# Fitting a nanobody to a DUF1652 protein

A methionine closes the chain of our target, a DUF1652 domain-containing protein from Pseudomonadaceae, offering a flexible, greasy side chain just past a helix. Every verdict on binding here comes from a prediction, and the structures too are computed rather than measured.

Target: MNPPSCHDVAELLHRSYPLFDFTCDRQEDGRYLISLQSRYTSTPRTNVIGIHGNELRTDRQVRDLGMELICGLM

Starting nanobody: QVQLVESGGGLVQAGGSLRLSCAASGFTLDADIIAWYRQAPGKEREWVAAIFVVVDATKYADSVKGRFTISRDNAKNTVYLQMNSLKPEDTAVYYCYVLSEGEYWGQGTQVTVSA

Modelled complex:
Amino acid sequence: MNPPSCHDVAELLHRSYPLFDFTCDRQEDGRYLISLQSRYTSTPRTNVIGIHGNELRTDRQVRDLGMELICGLM
Amino acid sequence: QVQLVESGGGLVQAGGSLRLSCAASGFTLDADIIAWYRQAPGKEREWVAAIFVVVDATKYADSVKGRFTISRDNAKNTVYLQMNSLKPEDTAVYYCYVLSEGEYWGQGTQVTVSA
Repeated sequence: MNPPSCHDVAELLHRSYPLFDFTCDRQEDGRYLISLQSRYTSTPRTNVIGIHGNELRTDRQVRDLGMELICGLM
Repeated sequence: QVQLVESGGGLVQAGGSLRLSCAASGFTLDADIIAWYRQAPGKEREWVAAIFVVVDATKYADSVKGRFTISRDNAKNTVYLQMNSLKPEDTAVYYCYVLSEGEYWGQGTQVTVSA
């Protein structure tokens, strides 16, 4: 299977959680860095490293990960 | 702007049920997250249930899964927390929370669960 596209991951996260700003980058070890910040609070941007591509294979997995990351900021 | 008013708190025996309501005004603007938080005496505030509006999904803290249900009625602009099988550990002030173009909090409603 092809590795998940960071563009597609970030786009889906933006559509799913429009009040949060997400970025997605693939690291040299093949793992993913996702960062997020609420657009309308003063919380600092959070970086989450070491995400395995197999957690990003389906839209549901990406949305579920997004919810988990947001809950961690809550 | 957004105004949140909670109701439905009170004293209930362990094993009982209680339904909290949160009436919102201005709520229809770009809400992304609707949630209930709680804070017990001497403890930090913690979230217990959330609706992620755009994806139409709910999440629950592990301590309340299977016992609490968050829901909303769009026509009444109201959010509910149904609390079943209540335990003394659920005793807390419960707060309604909305993330929209800003963070909005209700005043809180006290829930006390007696043994």

Numbering runs sequentially along each chain, without an antibody scheme. The nanobody's second binding loop, CDR2, covers target Ser16 to Pro18 and the helix bearing Met67, Ile70 and Cys71. CDR1 and the framework meet the target's terminal Met74, while CDR3 reaches its Leu19, Phe20, Tyr40 and Thr41. Each round mutates the parent, the best design so far.

## Where the loops meet the Ser16 to Phe20 stretch

In round 1, the Val55Gly and Glu101Gly change is predicted to hurt binding badly. In the parent, CDR2's Val55 rests against target Ser16, Tyr17 and Arg63, and CDR3's Glu101 against target Tyr40. Glycines remove both side chains and loosen the loops, probably explaining why no reliable placement emerges.

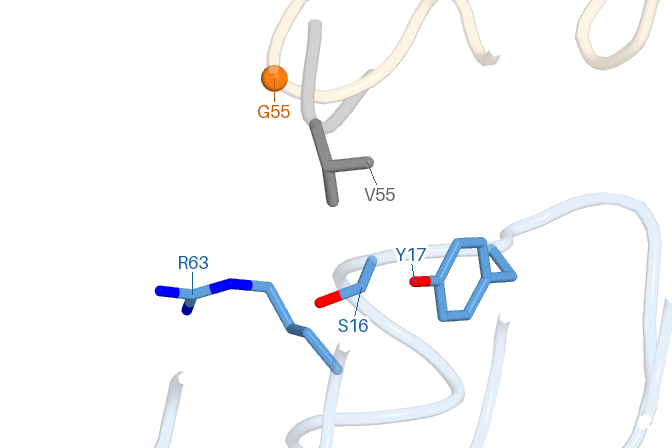
Val55Gly beside target Ser16, Tyr17 and Arg63, with the old side chain gray, the new orange and target residues blue. Dashes in these pictures mark polar contacts in a single prediction; only those that persist from model to model count as bonds in the text.

Round 2's Asp30Asn and Asp32Pro variant is a far weaker predicted binder than the parent. In CDR1, Asp30 has no stable partner and Asp32 only grazes target Leu19, so lost contacts hardly explain the uncertain docking. Proline may distort the loop.

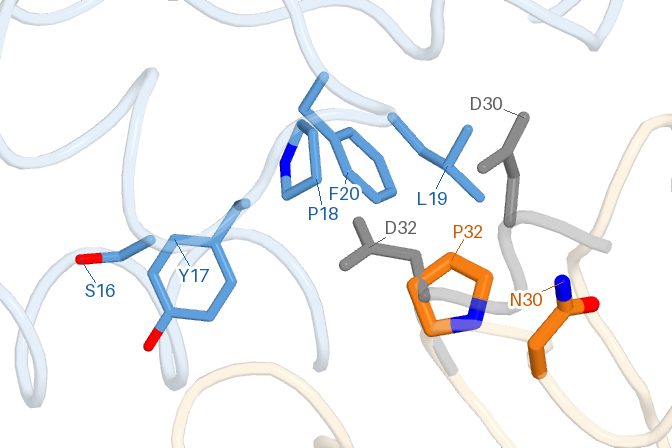
Asp30Asn and Asp32Pro with target Ser16 through Phe20.

In round 3, our model estimates that Val54Phe with Leu99Gln diminishes binding. Binder position 54 keeps target Pro18 but loses Ser16. Binder position 99 trades packing against target Leu19 and Phe20 for a hydrogen bond to Ser38, possibly poor compensation for uncovering nonpolar surface.

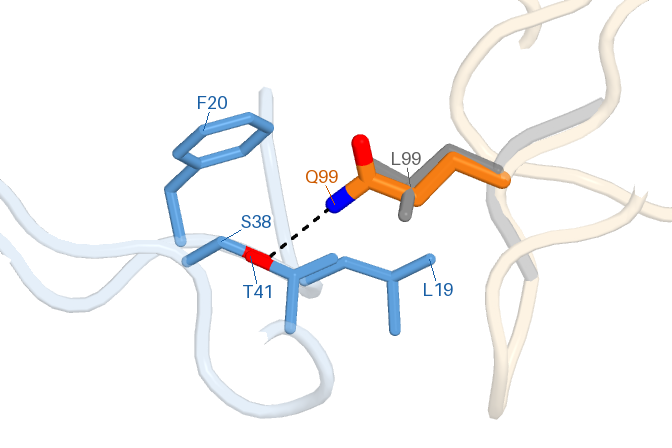
Leu99Gln with target Leu19, Phe20, Ser38 and Thr41.

Round 4's Val54Thr and Gly102Ser change helps predicted binding, and this variant becomes the parent. Threonine resembles valine with a hydroxyl replacing one methyl: it stays against target Pro18 and adds a hydrogen bond to the target's Ser16 backbone. Binder position 102 loses a faint touch on target Tyr40. The new bond is the likelier benefit, though neither mutation is tested alone.

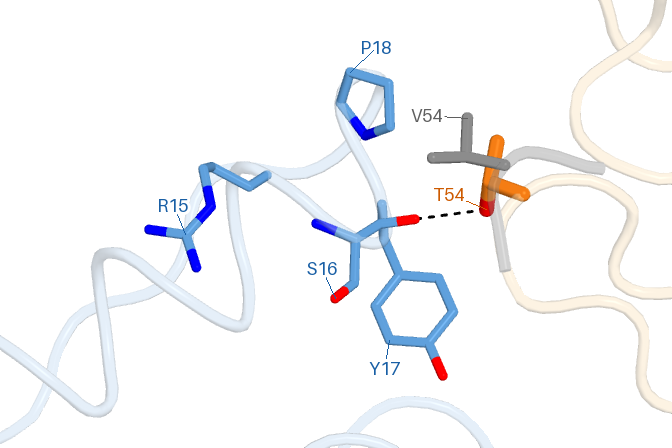
Val54Thr with target Arg15 through Pro18.

## The helix face and the CDR3 edge

Round 5's Val55Arg and Ala57Tyr variant is expected to bind much more weakly than the parent. Both original side chains lie against target Met67, with the valine also meeting target Ser16 and Tyr17. The variant has no dependable docked position, suggesting too little room for such bulk.

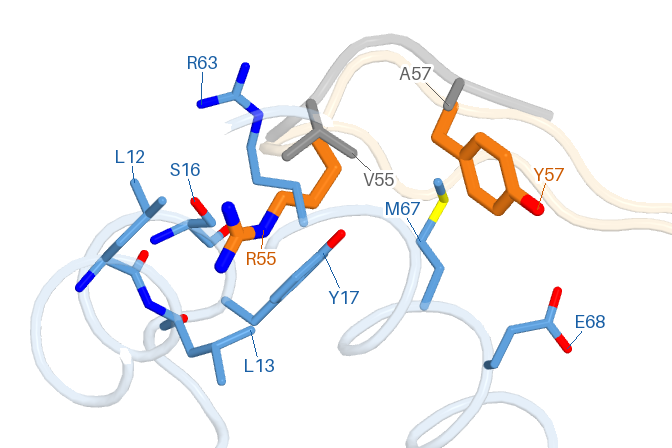
Val55Arg and Ala57Tyr laid onto the parent's pose, with target Ser16, Tyr17, Arg63 and Met67.

For round 6, the model estimates that Leu99Val with Glu103Leu sharply reduces binding. The shorter valine loses target Phe20 and only brushes Leu19, while binder position 103 gives up its light contact with target Thr41. Being hydrophobic seems insufficient at position 99; reach may matter too.

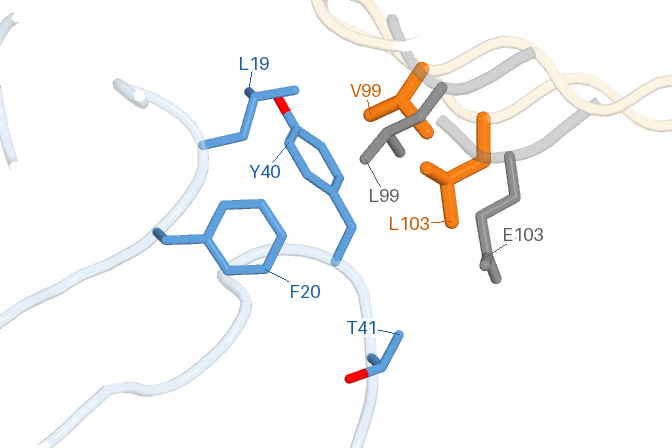
Leu99Val and Glu103Leu with target Leu19, Phe20, Tyr40 and Thr41.

## Around Met74 and across to Pro18

In round 7, Ala50Leu with Tyr97Pro severely hurts predicted binding. The leucine in CDR2 turns a marginal touch on target Met74 into packing, and binder position 97 has no lasting contact either way. Elsewhere, binder Thr54 loses its hydrogen bond and Leu99 leaves target Phe20, perhaps because proline disturbs the base of CDR3.

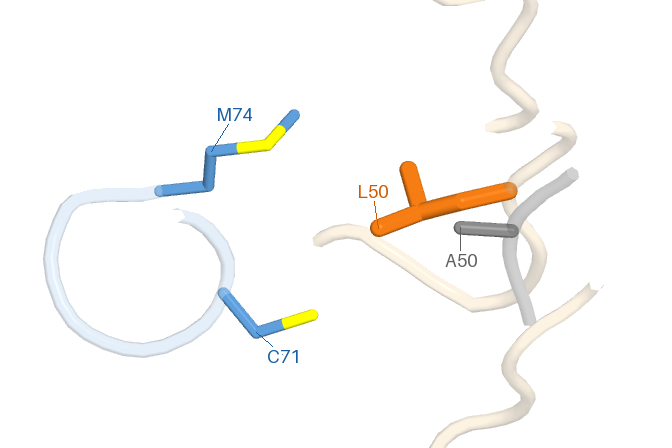
Ala50Leu with target Cys71 and Met74.

Round 8's Ile33Phe and Ser100Met variant is a weaker modelled binder than the parent. CDR1's position 33 switches from target Phe20 to Ile70, while the methionine merely skims target Leu19 and Tyr40. Binder Tyr97 replaces Trp47 against target Met74, and binder Lys59 shifts its packing from target Cys71 to Glu68. The larger ring may be nudging the interface out of register.

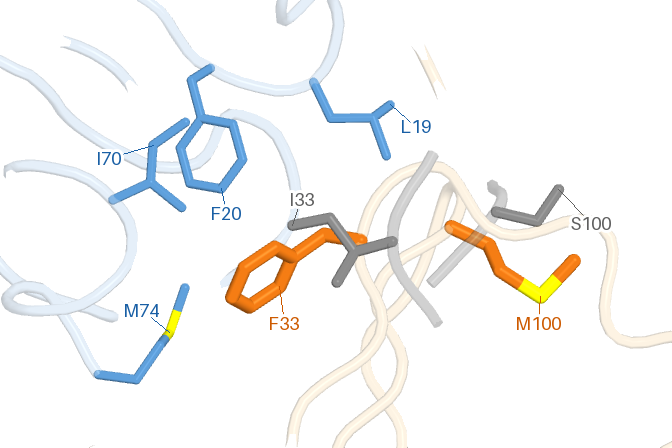
Ile33Phe and Ser100Met with target Leu19, Phe20, Ile70 and Met74.

In round 9, our model finds that Phe52Tyr with Thr54Leu greatly diminishes binding. The parent's Phe52 nestles among target Tyr17, Met67, Ile70 and Cys71, a largely nonpolar spot where an added hydroxyl may fit poorly. Leucine also cannot make threonine's side-chain hydrogen bond to target Ser16. No convincing complex results.

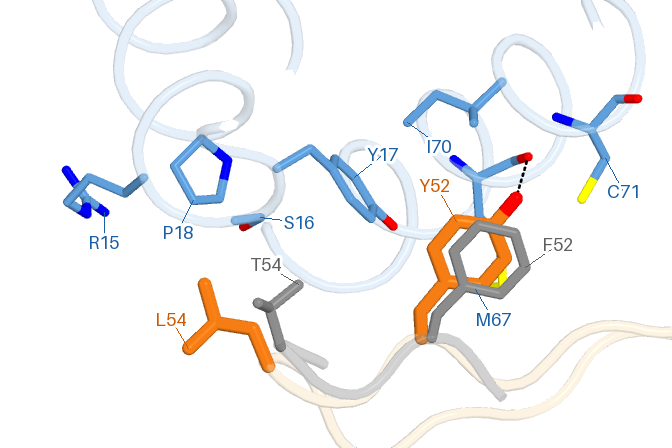
Phe52Tyr and Thr54Leu with target Ser16, Tyr17, Pro18, Met67, Ile70 and Cys71.

Round 10's Ala50Trp and Glu101Phe change does heavy damage to predicted binding. Tryptophan reaches target Ile70, Cys71 and Met74, phenylalanine meets target Leu19 and Tyr40, and binder Asp32 gains a hydrogen bond to that leucine's backbone. However, framework Tyr37 and Trp47 both lose target Met74, and Trp47 also loses target Cys71. The added bulk may displace better packing than it supplies.

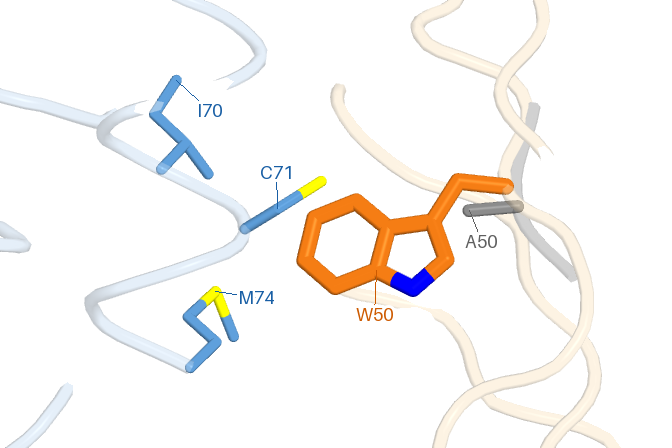
Ala50Trp with target Ile70, Cys71 and Met74.

Round 11's Thr54Ser and Leu99Ser variant is computed to bind far more weakly than the parent. Serine keeps a hydroxyl at binder position 54 but offers target Pro18 less surface. At 99 it removes the hydrophobic cover for target Leu19 and Phe20, plausibly the greater loss. The nanobody's placement becomes uncertain.

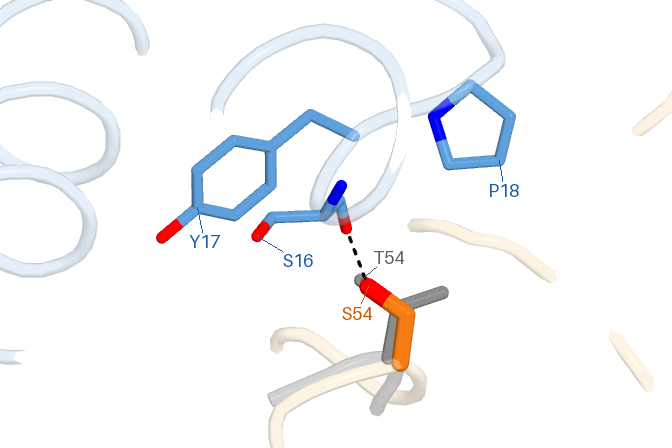
Thr54Ser with target Ser16, Tyr17 and Pro18.

In round 12, the model estimates that Asp32Thr with Ala50Met boosts binding, and both mutations join the parent. Binder position 32 eases off target Leu19, while Met50 settles against target Met74, which alanine scarcely reached. Binder Tyr97 also takes over from Tyr37 there. Flexible, unbranched methionine may fill the space without crowding, although the threonine could contribute too.

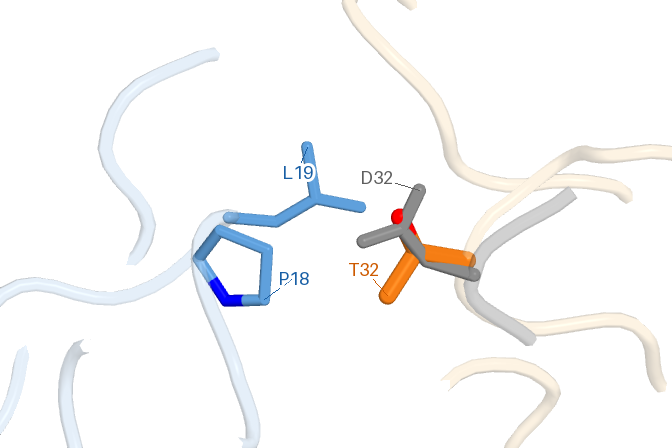
Asp32Thr with target Pro18 and Leu19.

## CDR2 against Tyr17 and Met67

Round 13's Phe52Lys and Ser100Thr change is predicted to hurt binding greatly. Binder Ser100 only grazes target Leu19 and Tyr40, so suspicion falls on lysine, which puts a charge where the ring met target Tyr17, Met67, Ile70 and Cys71. The variant cannot be placed with confidence.

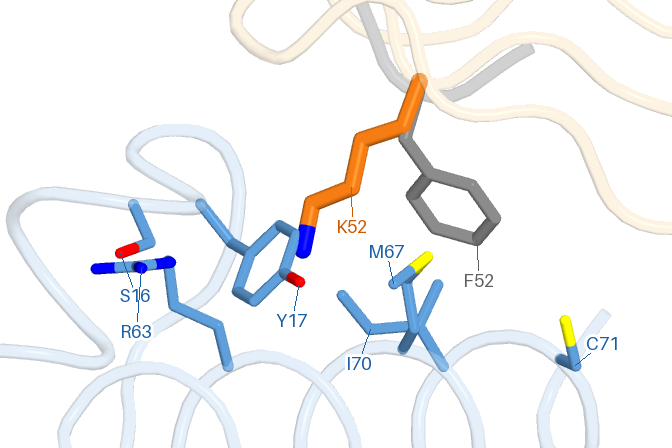
Phe52Lys laid onto the parent's pose, with target Tyr17, Met67, Ile70 and Cys71.

Round 14's Met50Ala and Val55Gly variant is a much weaker predicted binder than the parent. It trims away the side chains that meet target Met74 on one side and target Ser16 and Tyr17 on the other. Losing both supports may be why the docking is unresolved.

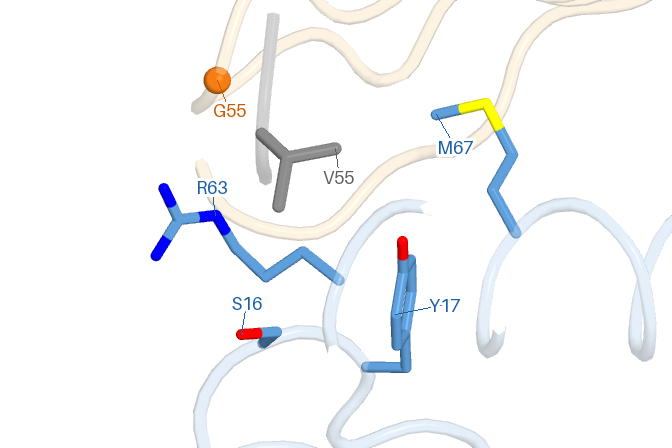
Val55Gly with target Ser16, Tyr17, Arg63 and Met67.

For round 15, our model estimates that Ala57Lys with Glu103Ser cuts binding steeply. The nanobody sits differently: its position 57 moves from target Met67 to Cys71, and its position 103 leaves target Thr41 for a glancing contact with Pro18. Lysine may be too long for the original arrangement.

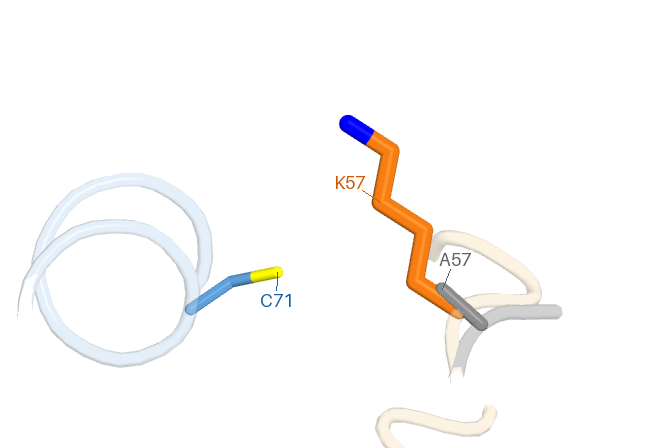
Ala57Lys with target Cys71, the parent laid onto the new pose.

In round 16, the Ile33Met and Val55Ile change hurts modelled binding badly. The parent's Ile33 bridges target Phe20 and Met74, and its Val55 leans on target Ser16 and Tyr17. Both replacements remain hydrophobic, yet no trustworthy arrangement appears, hinting that exact shape matters at one or both sites.

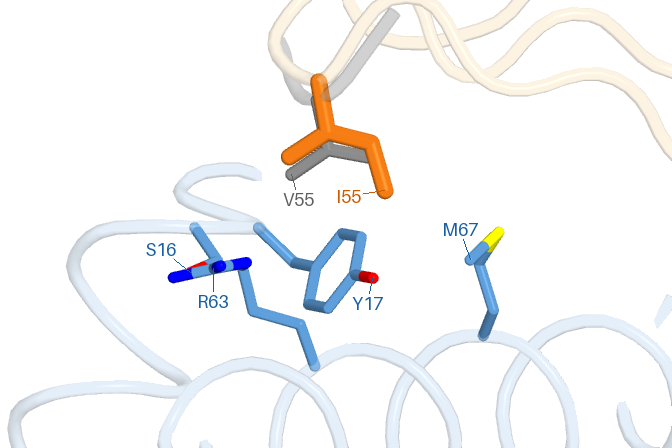
Val55Ile laid onto the parent's pose, with target Ser16, Tyr17, Arg63 and Met67.

Round 17's Ala57Phe and Ser100Asp variant is expected to bind far less well than the parent. A large ring replaces the methyl against target Met67, and a charge arrives where serine skimmed target Leu19 and Tyr40. Either could account for the lack of a clear binding mode.

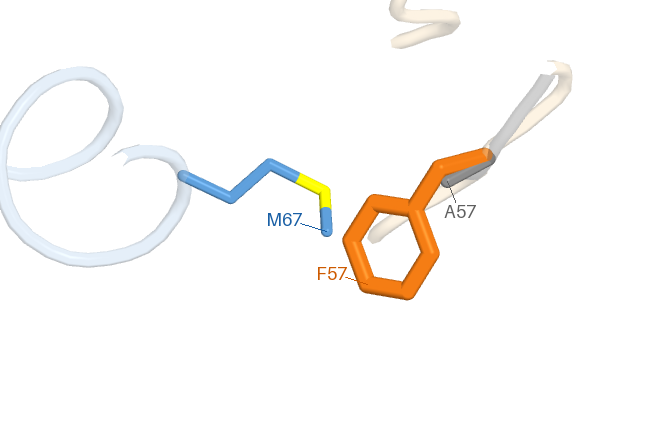
Ala57Phe laid onto the parent's pose, with target Met67.

## The interface as a whole

The best design comes from round 12 and carries Asp32Thr, Ala50Met, Val54Thr and Gly102Ser. It is predicted to bind better than the starting nanobody, with a confidently modelled interface.

Final nanobody: QVQLVESGGGLVQAGGSLRLSCAASGFTLDATIIAWYRQAPGKEREWVAMIFVTVDATKYADSVKGRFTISRDNAKNTVYLQMNSLKPEDTAVYYCYVLSESEYWGQGTQVTVSA

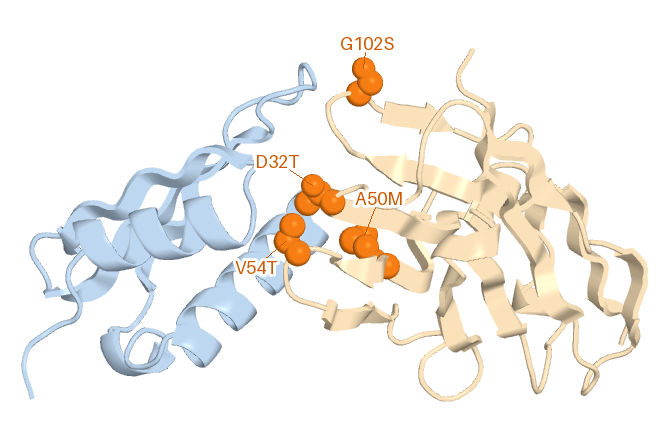
The final complex, target pale blue and binder pale orange, with side chains that differ from the start as orange spheres.

Because every mutation comes paired, preferences at single positions are inferences. The predictions favor a hydrophobic center: binder Phe52 among target Tyr17, Met67, Ile70 and Cys71, binder Ile33, Trp47, Met50 and Tyr97 around target Met74, and binder Leu99 across target Leu19 and Phe20. Nearby they favor compact side chains, with Thr54 hydrogen-bonding to the target's Ser16 backbone, Val55 against target Tyr17 and Ala57 against target Met67. Charged residues complete the modelled interface, as binder Lys59 forms a salt bridge with target Glu68, and binder Glu101 and Glu103 lie against target Tyr40 and Thr41.

On the binder, the predictions argue against bulk at 57, tryptophan at 50, added polarity at 52, proline at 32 or 97, and the replacements tried for Ile33, Val55 and Leu99. They favor filling a small gap or adding a well-placed hydrogen bond while leaving the surrounding packing largely intact.